Student: The target is a DUF3368 domain-containing protein from Pirellulales, and the binder is a 65-residue minibinder. Which surface of the target does the binder cover?
Target sequence: MIVVSDTSPLCYLILIGQQTLLQQLYGRVFIPPAVFDELSHPHSPESVQGWAAALPAWVEVLAPQHIADELAALDSGEAAAIALARDLQATVLLIDERTAVRFARSQGFLVTGILGVLVDAANSGLVSLADAFAALEQTNFHRSPTLFADLLKKHGSE
Starting binder sequence: MSEEEYERRMERLFEIAKKVVKEEGVKTKEEVFDAVQELLYLYNELEPYFDELAARVYEYLEEEQ

In silico complex, binder last:
Amino acid sequence: MIVVSDTSPLCYLILIGQQTLLQQLYGRVFIPPAVFDELSHPHSPESVQGWAAALPAWVEVLAPQHIADELAALDSGEAAAIALARDLQATVLLIDERTAVRFARSQGFLVTGILGVLVDAANSGLVSLADAFAALEQTNFHRSPTLFADLLKKHGSE
Amino acid sequence: MSEEEYERRMERLFEIAKKVVKEEGVKTKEEVFDAVQELLYLYNELEPYFDELAARVYEYLEEEQ
């Protein structure tokens, strides 16, 4: 399984202390240098910067061979992640931003974000979905309260 | 799946999706379709719902405006 991640899903997993779910679900994760630079940026949360400074062995930084002009409208991390996913013929792309998600899906990728990762992990018995959502509420992550409540109802029983 | 079961599931998904889309401030047709697609993915639901559900949710939002 080849998985490429954008910044946002990684950042939120690190903030809630659940970044190892990616290893448990996918084994290895690839990120482009643009995503690594965003994680390492001085404006990133200190815990995110600290994680990037000591990347786990299961995270690999690989540059895409080139970024096609059609990707120029996207954020640089998203454009680089999609370009890298093309190079590697990735099975899954981790992206949260809807415009980038729509574009990646139109290219034939299976795309999921932070909520999809947490739902998949909970269904595999790796995390309490309720605990993960409570931790997300302590960040600037913002989604519909009805969405959280109904996901807990559908997936949250352990 | 029977038509009765399909419509019952569709009605339940519609009520949830209306609330989610409104709470997230989603307005454009493209945004509504993206939000409904994400919702169905997170609910692990079968694809047959997507086109009809997204259309119903968008029509509902248009009628409210």
């Amino acid at each position: 399984m080849i998985v490429v991640s954008d910044t946002s899903p990684l950042c939120y997993l690190i903030l809630i202390g659940q970044q190892t779910l990616l290893q448990q679900l996918y084994g290895r994760v690839f990120i482009p240098p643009a995503v690594f630079d965003e994680l390492s940026h001085p404006h990133s949360p200190e815990s995110v910067q600290g994680w990037a400074a000591a990347l786990p062995a299961w995270v690999e930084v690989l540059a895409p061979q080139h970024i096609a002009d059609e990707l120029a409208a996207l954020d640089s991390g998203e454009a680089a992640a999609i370009a890298l996913a093309r190079d590697l013929q990735a099975t899954v792309l981790l992206i949260d931003e809807r415009t980038a998600v729509r574009f990646a899906r139109s290219q034939g990728f299976l795309v999921t974000g932070i909520l999809g990762v947490l739902v998949d992990a909970a269904n595999s018995g790796l995390v309490s979905l309720a605990d993960a959502f409570a931790a997300l509420e302590q960040t600037n992550f913002h989604r519909s309260p009805t969405l959280f409540a109904d996901l807990l109802k559908k997936h949250g029983s352990e | 799946m029977s038509e009765e079961e399909y419509e019952r599931r569709m009605e339940r998904l519609f009520e949830i999706a209306k609330k989610v889309v409104k709470e997230e401030g989603v307005k454009t047709k493209e945004e509504v379709f993206d939000a409904v697609q994400e919702l169905l993915y997170l609910y692990n639901e079968l694809e047959p719902y997507f086109d009809e559900l997204a259309a119903r949710v968008y029509e509902y939002l248009e009628e409210e405006q």

Tutor: It covers a largely basic face of the target. Arg98, Arg102 and Arg105 lie on helices, and Arg143 sits in a nearby loop beside Ser144. Next to them is a greasier patch with Leu115, Leu147 and Leu151, edged by Asp120, Asp150, Lys154 and His155. The binder lays two helices across this face. In helix 1, Glu24 pairs with target Arg98 and Arg143, while Ile16, Lys19 and Val20 rest near Asp150 and Thr146. In helix 2, Glu30, Asp34 and Glu38 face the arginines, and Leu42 and Tyr43 meet the greasy patch. All of this, including every verdict on binding, comes from computed structures, not from experiments.

Student: Take the design with E24R and E30V, one edit in each helix. Which way is binding predicted to move?

Tutor: Downward, and by a large margin, so the starting design remains the template. In the template, binder Glu24 forms salt bridges with target Arg98 and Arg143 and a hydrogen bond to the backbone of Ser144, while Glu30 pairs with target Arg102. The variant has no reliable predicted placement, so its new contacts can't be read. A likely reason is charge: arginine at 24 would face two target arginines, and valine at 30 cannot pair with a third. The two edits came together, so their shares can't be separated.

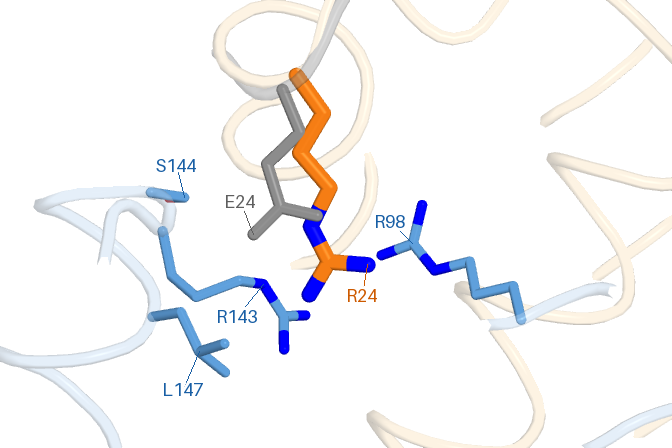
Close-up of E24R laid onto the earlier design's pose, with the old side chain in gray, the new one in orange and target residues Arg98, Arg143, Ser144 and Leu147 in blue. Only one of the repeated predictions is pictured each time, with dashes for its possible hydrogen bonds; the text follows the consensus of the predictions, so the two can differ.

Student: Next, D34Y and Y43L, both in helix 2. Would this design bind more weakly or more strongly than the template?

Tutor: Much more weakly, by prediction, and the template stays. Binder Asp34 forms a salt bridge with target Arg102, and Tyr43 lies against Leu151 and Lys154. With both changed, the model finds no trustworthy docking. Tyrosine at 34 gives up a negative charge next to an arginine, which may be part of the trouble. What leucine does at 43 can't be told from this pair.

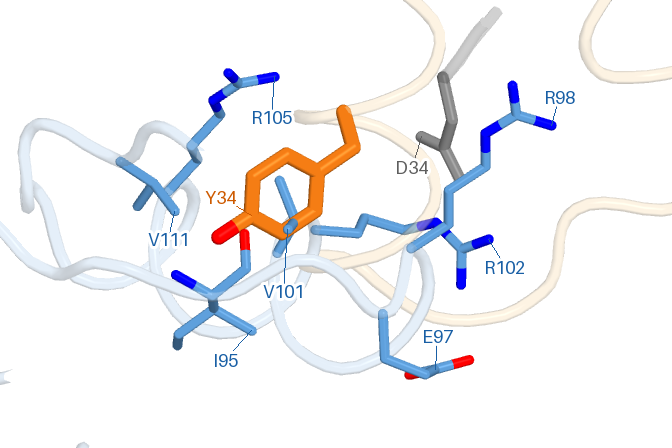
Close-up of D34Y laid onto the earlier design's pose, with target residues including Arg98, Arg102 and Arg105.

Student: What about E24T, A35H and L42I together? Is complex formation favoured or disfavoured?

Tutor: Strongly disfavoured, according to the prediction, so nothing is carried forward. Glu24 is the residue paired with target Arg98 and Arg143. Ala35 only grazes Arg98. Leu42 nestles against target Leu115 and Leu151, and its backbone hydrogen-bonds to His155. The variant's placement is too uncertain to show what replaces these contacts. Threonine carries no charge to answer the arginines, which is a plausible cause, but histidine and isoleucine may contribute too.

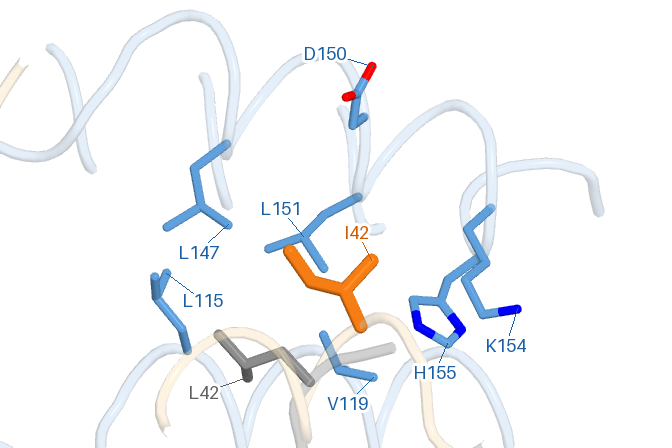
Close-up of L42I laid onto the earlier design's pose, with target residues including Leu115, Leu147, Leu151 and His155.

Student: Now V26I, in the loop between the helices, with Y41E in helix 2. Would this design be preferred over the template?

Tutor: Yes, it is predicted to bind better, and both edits go into the template. Tyr41 had been hydrogen-bonded to target Thr112 and resting against it. Glu41 gives that up for a salt bridge with Arg105. Binder Gln37 loses its hydrogen bond to the same arginine. Position 26 makes only slight contact with Arg98 before and after. The new charge pair on a basic surface is the likeliest reason, though V26I was not tested apart from it.

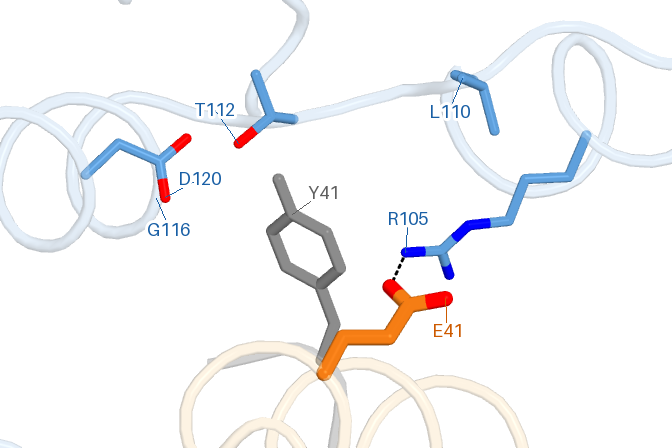
Close-up of Y41E, with target residues Arg105, Leu110, Thr112, Gly116 and Asp120.

Student: On that template, E3R, N44K and L46P are made at once. What do they do to the strength of the complex?

Tutor: They strengthen it, by prediction, and all three are kept. Only position 44 changes its contacts: Asn44 had scarcely met target His155, whereas Lys44 lies against it and forms a salt bridge with Asp120. Residues 3 and 46 have no steady target contact in either version. Lysine's positive charge suits this acidic spot, so N44K is the natural suspect, but no variant here isolates it.

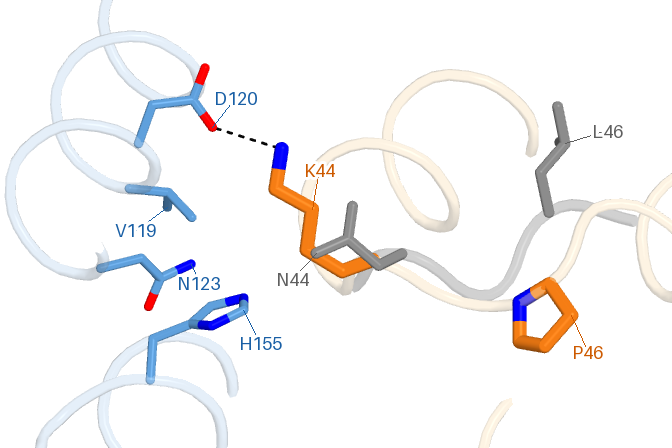
Close-up of N44K and L46P, with target residues Val119, Asp120, Asn123 and His155.

Student: I16L is a single edit in helix 1. Does it give better affinity than the template has?

Tutor: No, the predicted affinity is about equal, and the template keeps Ile16. Either side chain sits against target Asp150. Around it, Leu42 gains contact with Leu147 and Tyr43 a hydrogen bond to Asp150, while Val20 loses Thr146, Glu30 stops resting on Arg102 and Leu42 loses its backbone hydrogen bond to His155. Isoleucine and leucine are alike in size and greasiness, which probably explains the small effect.

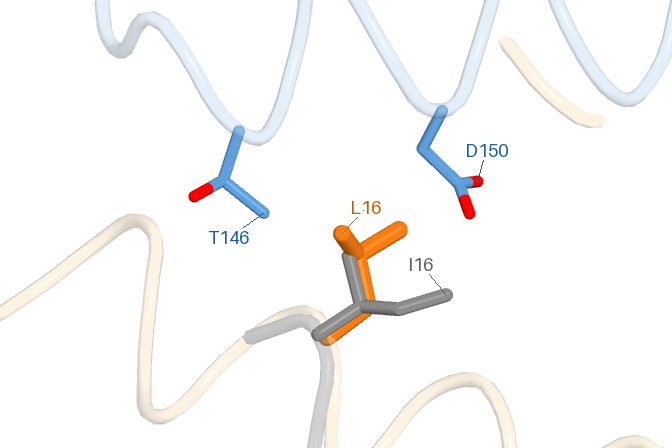
Close-up of I16L, with target residues Thr146 and Asp150.

Student: Consider E24P, E30Q and E38M. In which direction does predicted binding go?

Tutor: Sharply downward, so the template is unchanged. All three glutamates face arginines on the target: Glu24 pairs with Arg98 and Arg143, Glu30 with Arg102, and Glu38 with Arg143. The variant yields no dependable pose. Together the edits remove three negative charges from a basic surface, which probably costs a good deal. Proline within helix 1 may also disturb the helix itself.

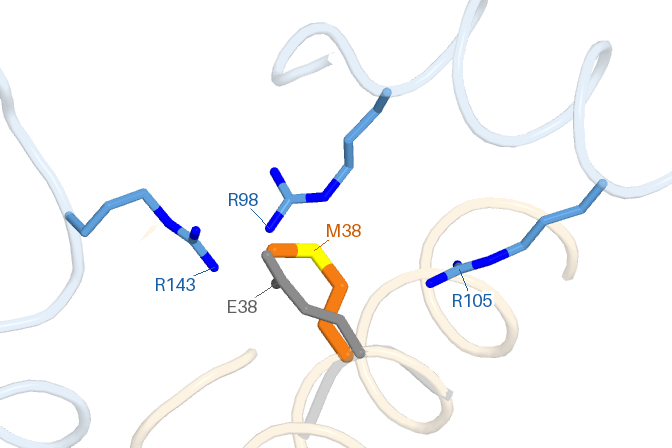
Close-up of E38M laid onto the earlier design's pose, with target residues Arg98, Arg105 and Arg143.

Student: Then E24D, L42F and Y43T. Weaker or stronger than the template?

Tutor: Far weaker, the prediction says, and the template stands. E24D keeps the negative charge. Leu42 had been fitted against target Leu115 and Leu151, and Tyr43 had touched Asp150, Leu151 and Lys154. No confident placement emerges, so the replacements' contacts are unknown. Phenylalanine is bulkier than leucine and threonine is much smaller than tyrosine, so a poorer fit to the greasy patch is a reasonable guess. The blame can't be divided.

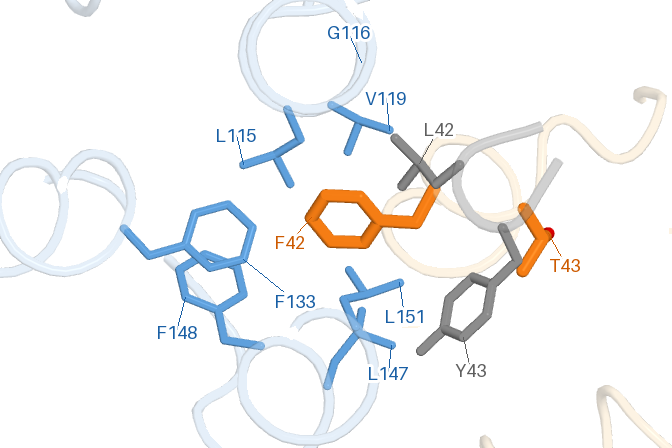
Close-up of L42F and Y43T, with target residues including Leu115, Leu147, Phe148 and Leu151.

Student: How about E30W, E38D and Y43T? Is the complex favoured?

Tutor: It is predicted to be heavily disfavoured, and the template is kept. Here the binder docks in a different pose. Trp30 has no steady contact, where Glu30 had paired with target Arg102. Asp38 still forms a salt bridge with Arg143 and also touches Leu115 and Phe148. Thr43 now meets Leu152 instead of Asp150, Leu151 and Lys154. Losing the charge at 30 may matter, but with the whole binder shifted, no single edit can be held responsible.

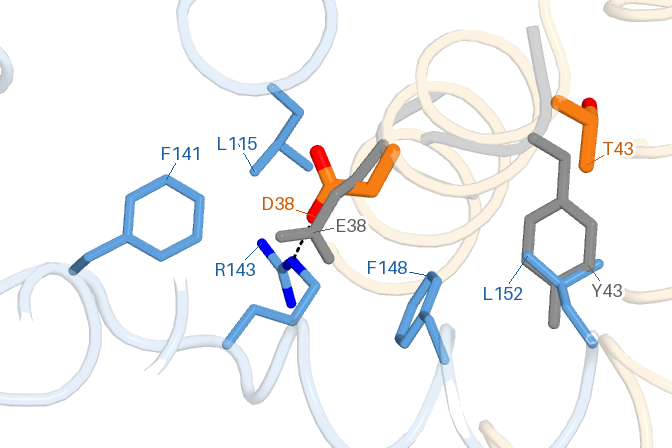
Close-up of E38D and Y43T, with the old binder laid onto the new pose and target residues Leu115, Phe141, Arg143, Phe148 and Leu152.

Student: E38W comes alone. Would it be preferred over the template?

Tutor: No, the template is predicted to bind far better. Glu38 forms a salt bridge with target Arg143. Trp38 leans on Arg143, Leu115 and Leu147 instead. Other contacts appear too: binder Arg12 pairs with Asp150, Leu42 reaches Leu147, and Tyr43 hydrogen-bonds to Asp150. So the variant gains contacts and still loses ground. The probable reason is that a large, neutral aromatic doesn't make up for the missing negative charge beside arginine.

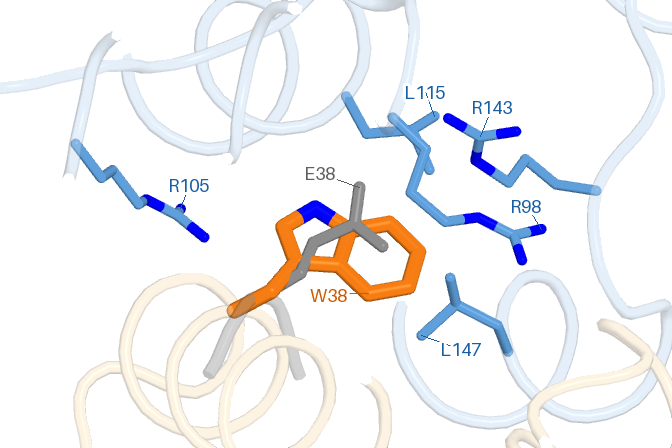
Close-up of E38W, with target residues Arg98, Arg105, Leu115, Arg143 and Leu147.

Student: Q37E and E38Q swap the side chains of two neighbours. What happens to the strength of the complex?

Tutor: The swap weakens it, by prediction, and is not carried forward. Gln37 had rested against target Arg105, and Glu37 adds a salt bridge there. At 38, the salt bridge with Arg143 becomes a hydrogen bond from Gln38. The net charge is the same, so its location may be what counts: the negative charge seems worth more at 38 than at 37. That is an inference from a paired change.

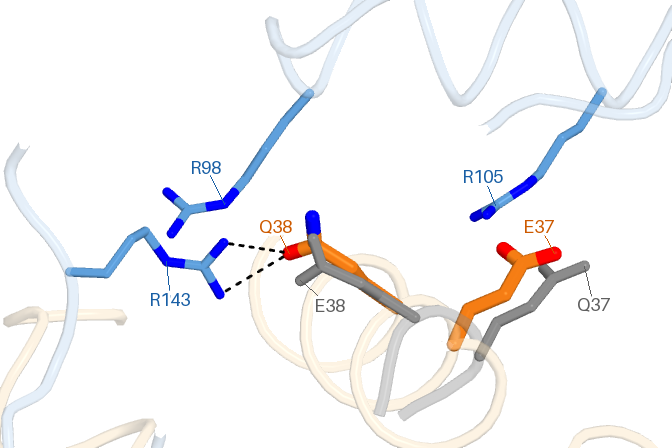
Close-up of E38Q and Q37E, with target residues Arg98, Arg105 and Arg143.

Student: Now E31F, E41T and E45L. Does this design gain affinity over the template?

Tutor: No, its predicted affinity is poorer, and the template holds. Residue 31 hardly meets the target either way, shifting from Arg102 to Thr99. Glu41 loses its salt bridge with target Arg105, as Thr41 only brushes Arg105 and Val111. Glu45 had paired with Lys154, and Leu45 finds no steady partner. Arg12 gains a salt bridge with Asp150, but Glu24 loses the one with Arg143. Fewer charge pairs is the likely cause, shared among the edits.

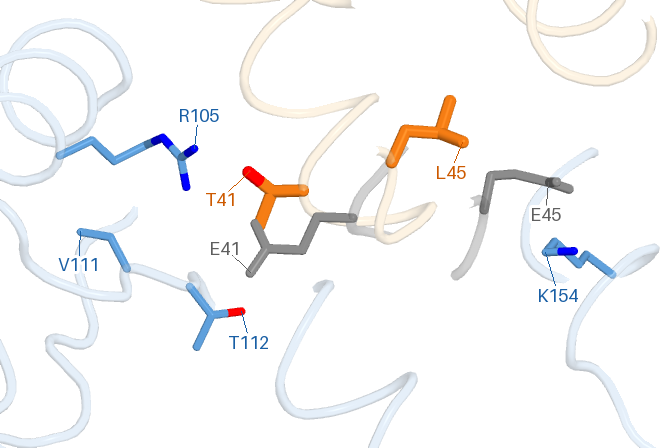
Close-up of E41T and E45L, with target residues Arg105, Val111, Thr112 and Lys154.

Student: E24D and E45D each shorten an acid without removing its charge. Which way does binding move?

Tutor: Neither way: it is predicted to stay about level, and the template is retained. Asp24 keeps the salt bridges with target Arg98 and Arg143 and the hydrogen bond to the backbone of Ser144. Asp45 keeps its pairing with Lys154. The one loss is Tyr43's contact with Asp150. Preserving the charge is probably what preserves the binding.

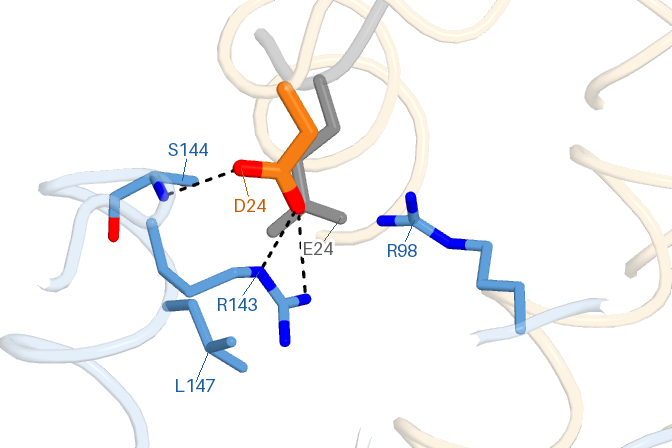
Close-up of E24D, with target residues Arg98, Arg143, Ser144 and Leu147.

Student: E24D again, this time with K19E. Weaker or stronger?

Tutor: Much weaker, by prediction, so neither edit is kept. Lys19 had rested against target Thr146, while Glu19 only skims Ser144. Asp24 keeps both salt bridges but loses its other contacts with Arg143 and Ser144. Val20 loses Ser144, Thr146 and Leu147 altogether. Arg12 gains a salt bridge with Asp150, and Glu23 a hydrogen bond to the backbone of Ser144. Since E24D was tolerated alongside E45D, suspicion falls on K19E, though it was never tried alone.

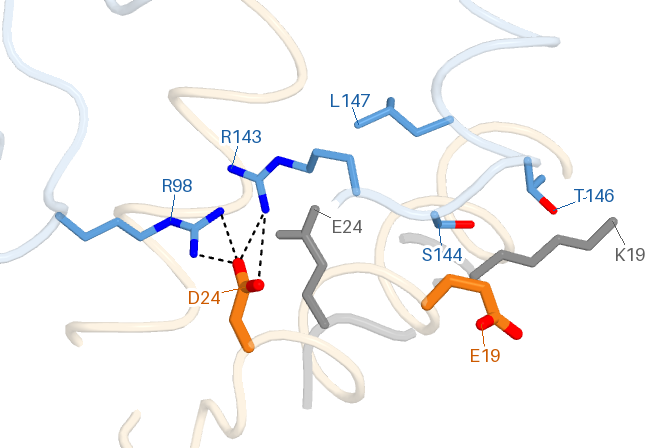
Close-up of E24D and K19E, with target residues Arg98, Arg143, Ser144, Thr146 and Leu147.

Student: Y43M is a single edit in helix 2. Is complex formation favoured relative to the template?

Tutor: Yes, it is predicted to be favoured, and Met43 joins the template. Tyr43 had touched target Asp150, Leu151 and Lys154. Met43 drops Asp150, stays against the other two, and its backbone hydrogen-bonds to Lys154. Leu42 also gains contact with Leu147. Methionine's flexible, greasy side chain probably suits Leu151 better than tyrosine's polar ring does.

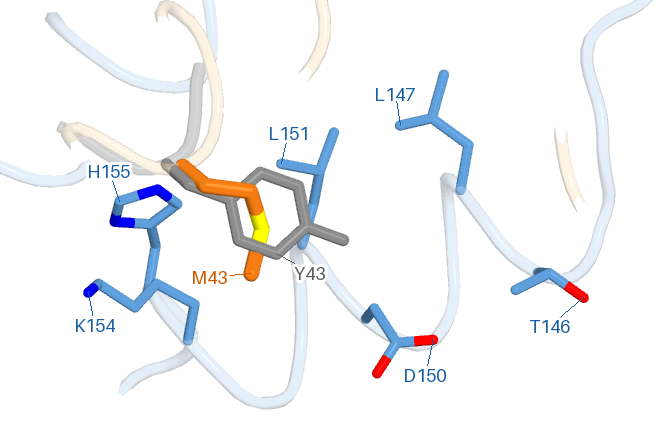
Close-up of Y43M, with target residues including Leu147, Asp150, Leu151, Lys154 and His155.

Student: With Met43 in place, E45D is tried alone. Would it be preferred over the template?

Tutor: No, the template is predicted to bind far better. Glu45 forms a salt bridge with target Lys154, and the variant gives no reliable pose to compare. Aspartate is shorter, so it may reach the lysine less well, yet the same edit was harmless beside E24D when residue 43 was tyrosine. The contacts don't explain that difference.

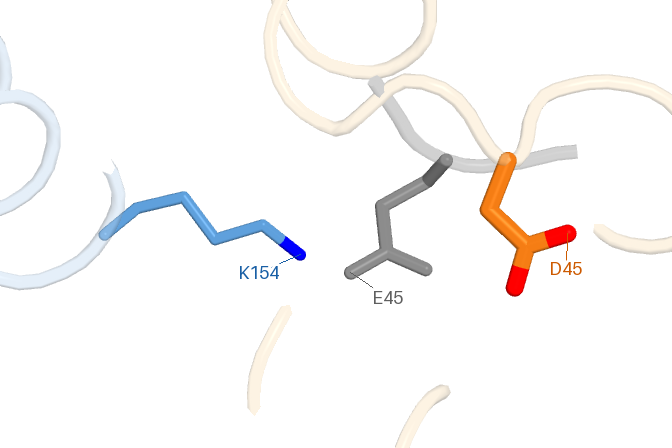
Close-up of E45D laid onto the earlier design's pose, with target residue Lys154.

Student: Which design is the best overall?

Tutor: The one carrying E3R, V26I, Y41E, Y43M, N44K and L46P. It is predicted to bind far better than the starting design.
Best design sequence: MSREEYERRMERLFEIAKKVVKEEGIKTKEEVFDAVQELLELMKEPEPYFDELAARVYEYLEEEQ

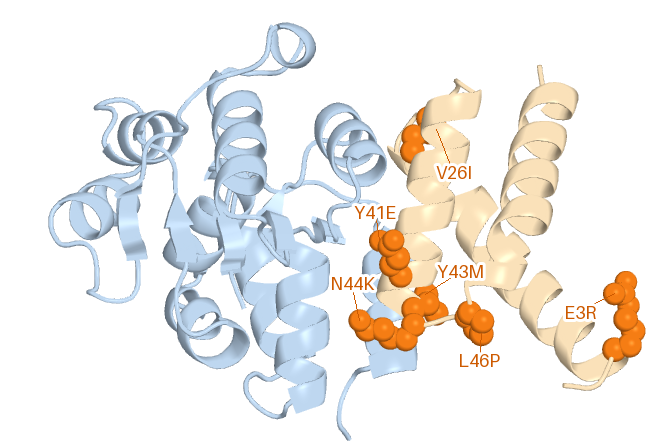
The whole final complex, with the target in pale blue, the binder in pale orange and the side chains that differ from the start as orange spheres.

Student: So what does this target want from a binder?

Tutor: Above all, the predictions favor negative charge facing its arginines. Position 38 is the clearest case, wanting glutamate: tryptophan alone is costly there, and the mixed designs with methionine, glutamine or aspartate all fare worse. Position 24 wants an acid too. Aspartate can hold level, while arginine, threonine and proline appear only in failing combinations. Acids at 30 and 34, facing Arg102, look worth keeping on similar, unseparated evidence. Glutamate at 41 suits Arg105.

Around the greasy patch, the predictions favor methionine at 43 over tyrosine, and leucine at 42, where isoleucine and phenylalanine were tried only in designs that failed. Position 16 accepts isoleucine or leucine. At the edge, lysine at 44 suits Asp120, and glutamate at 45 suits Lys154, with aspartate there a risk. Lysine at 19 also seems best left alone.

What to avoid is positive or neutral side chains in front of the arginines, and trading a charge pair for aromatic bulk. One blemish remains in the best design: binder Arg12 sits close to target Lys153, like charge near like.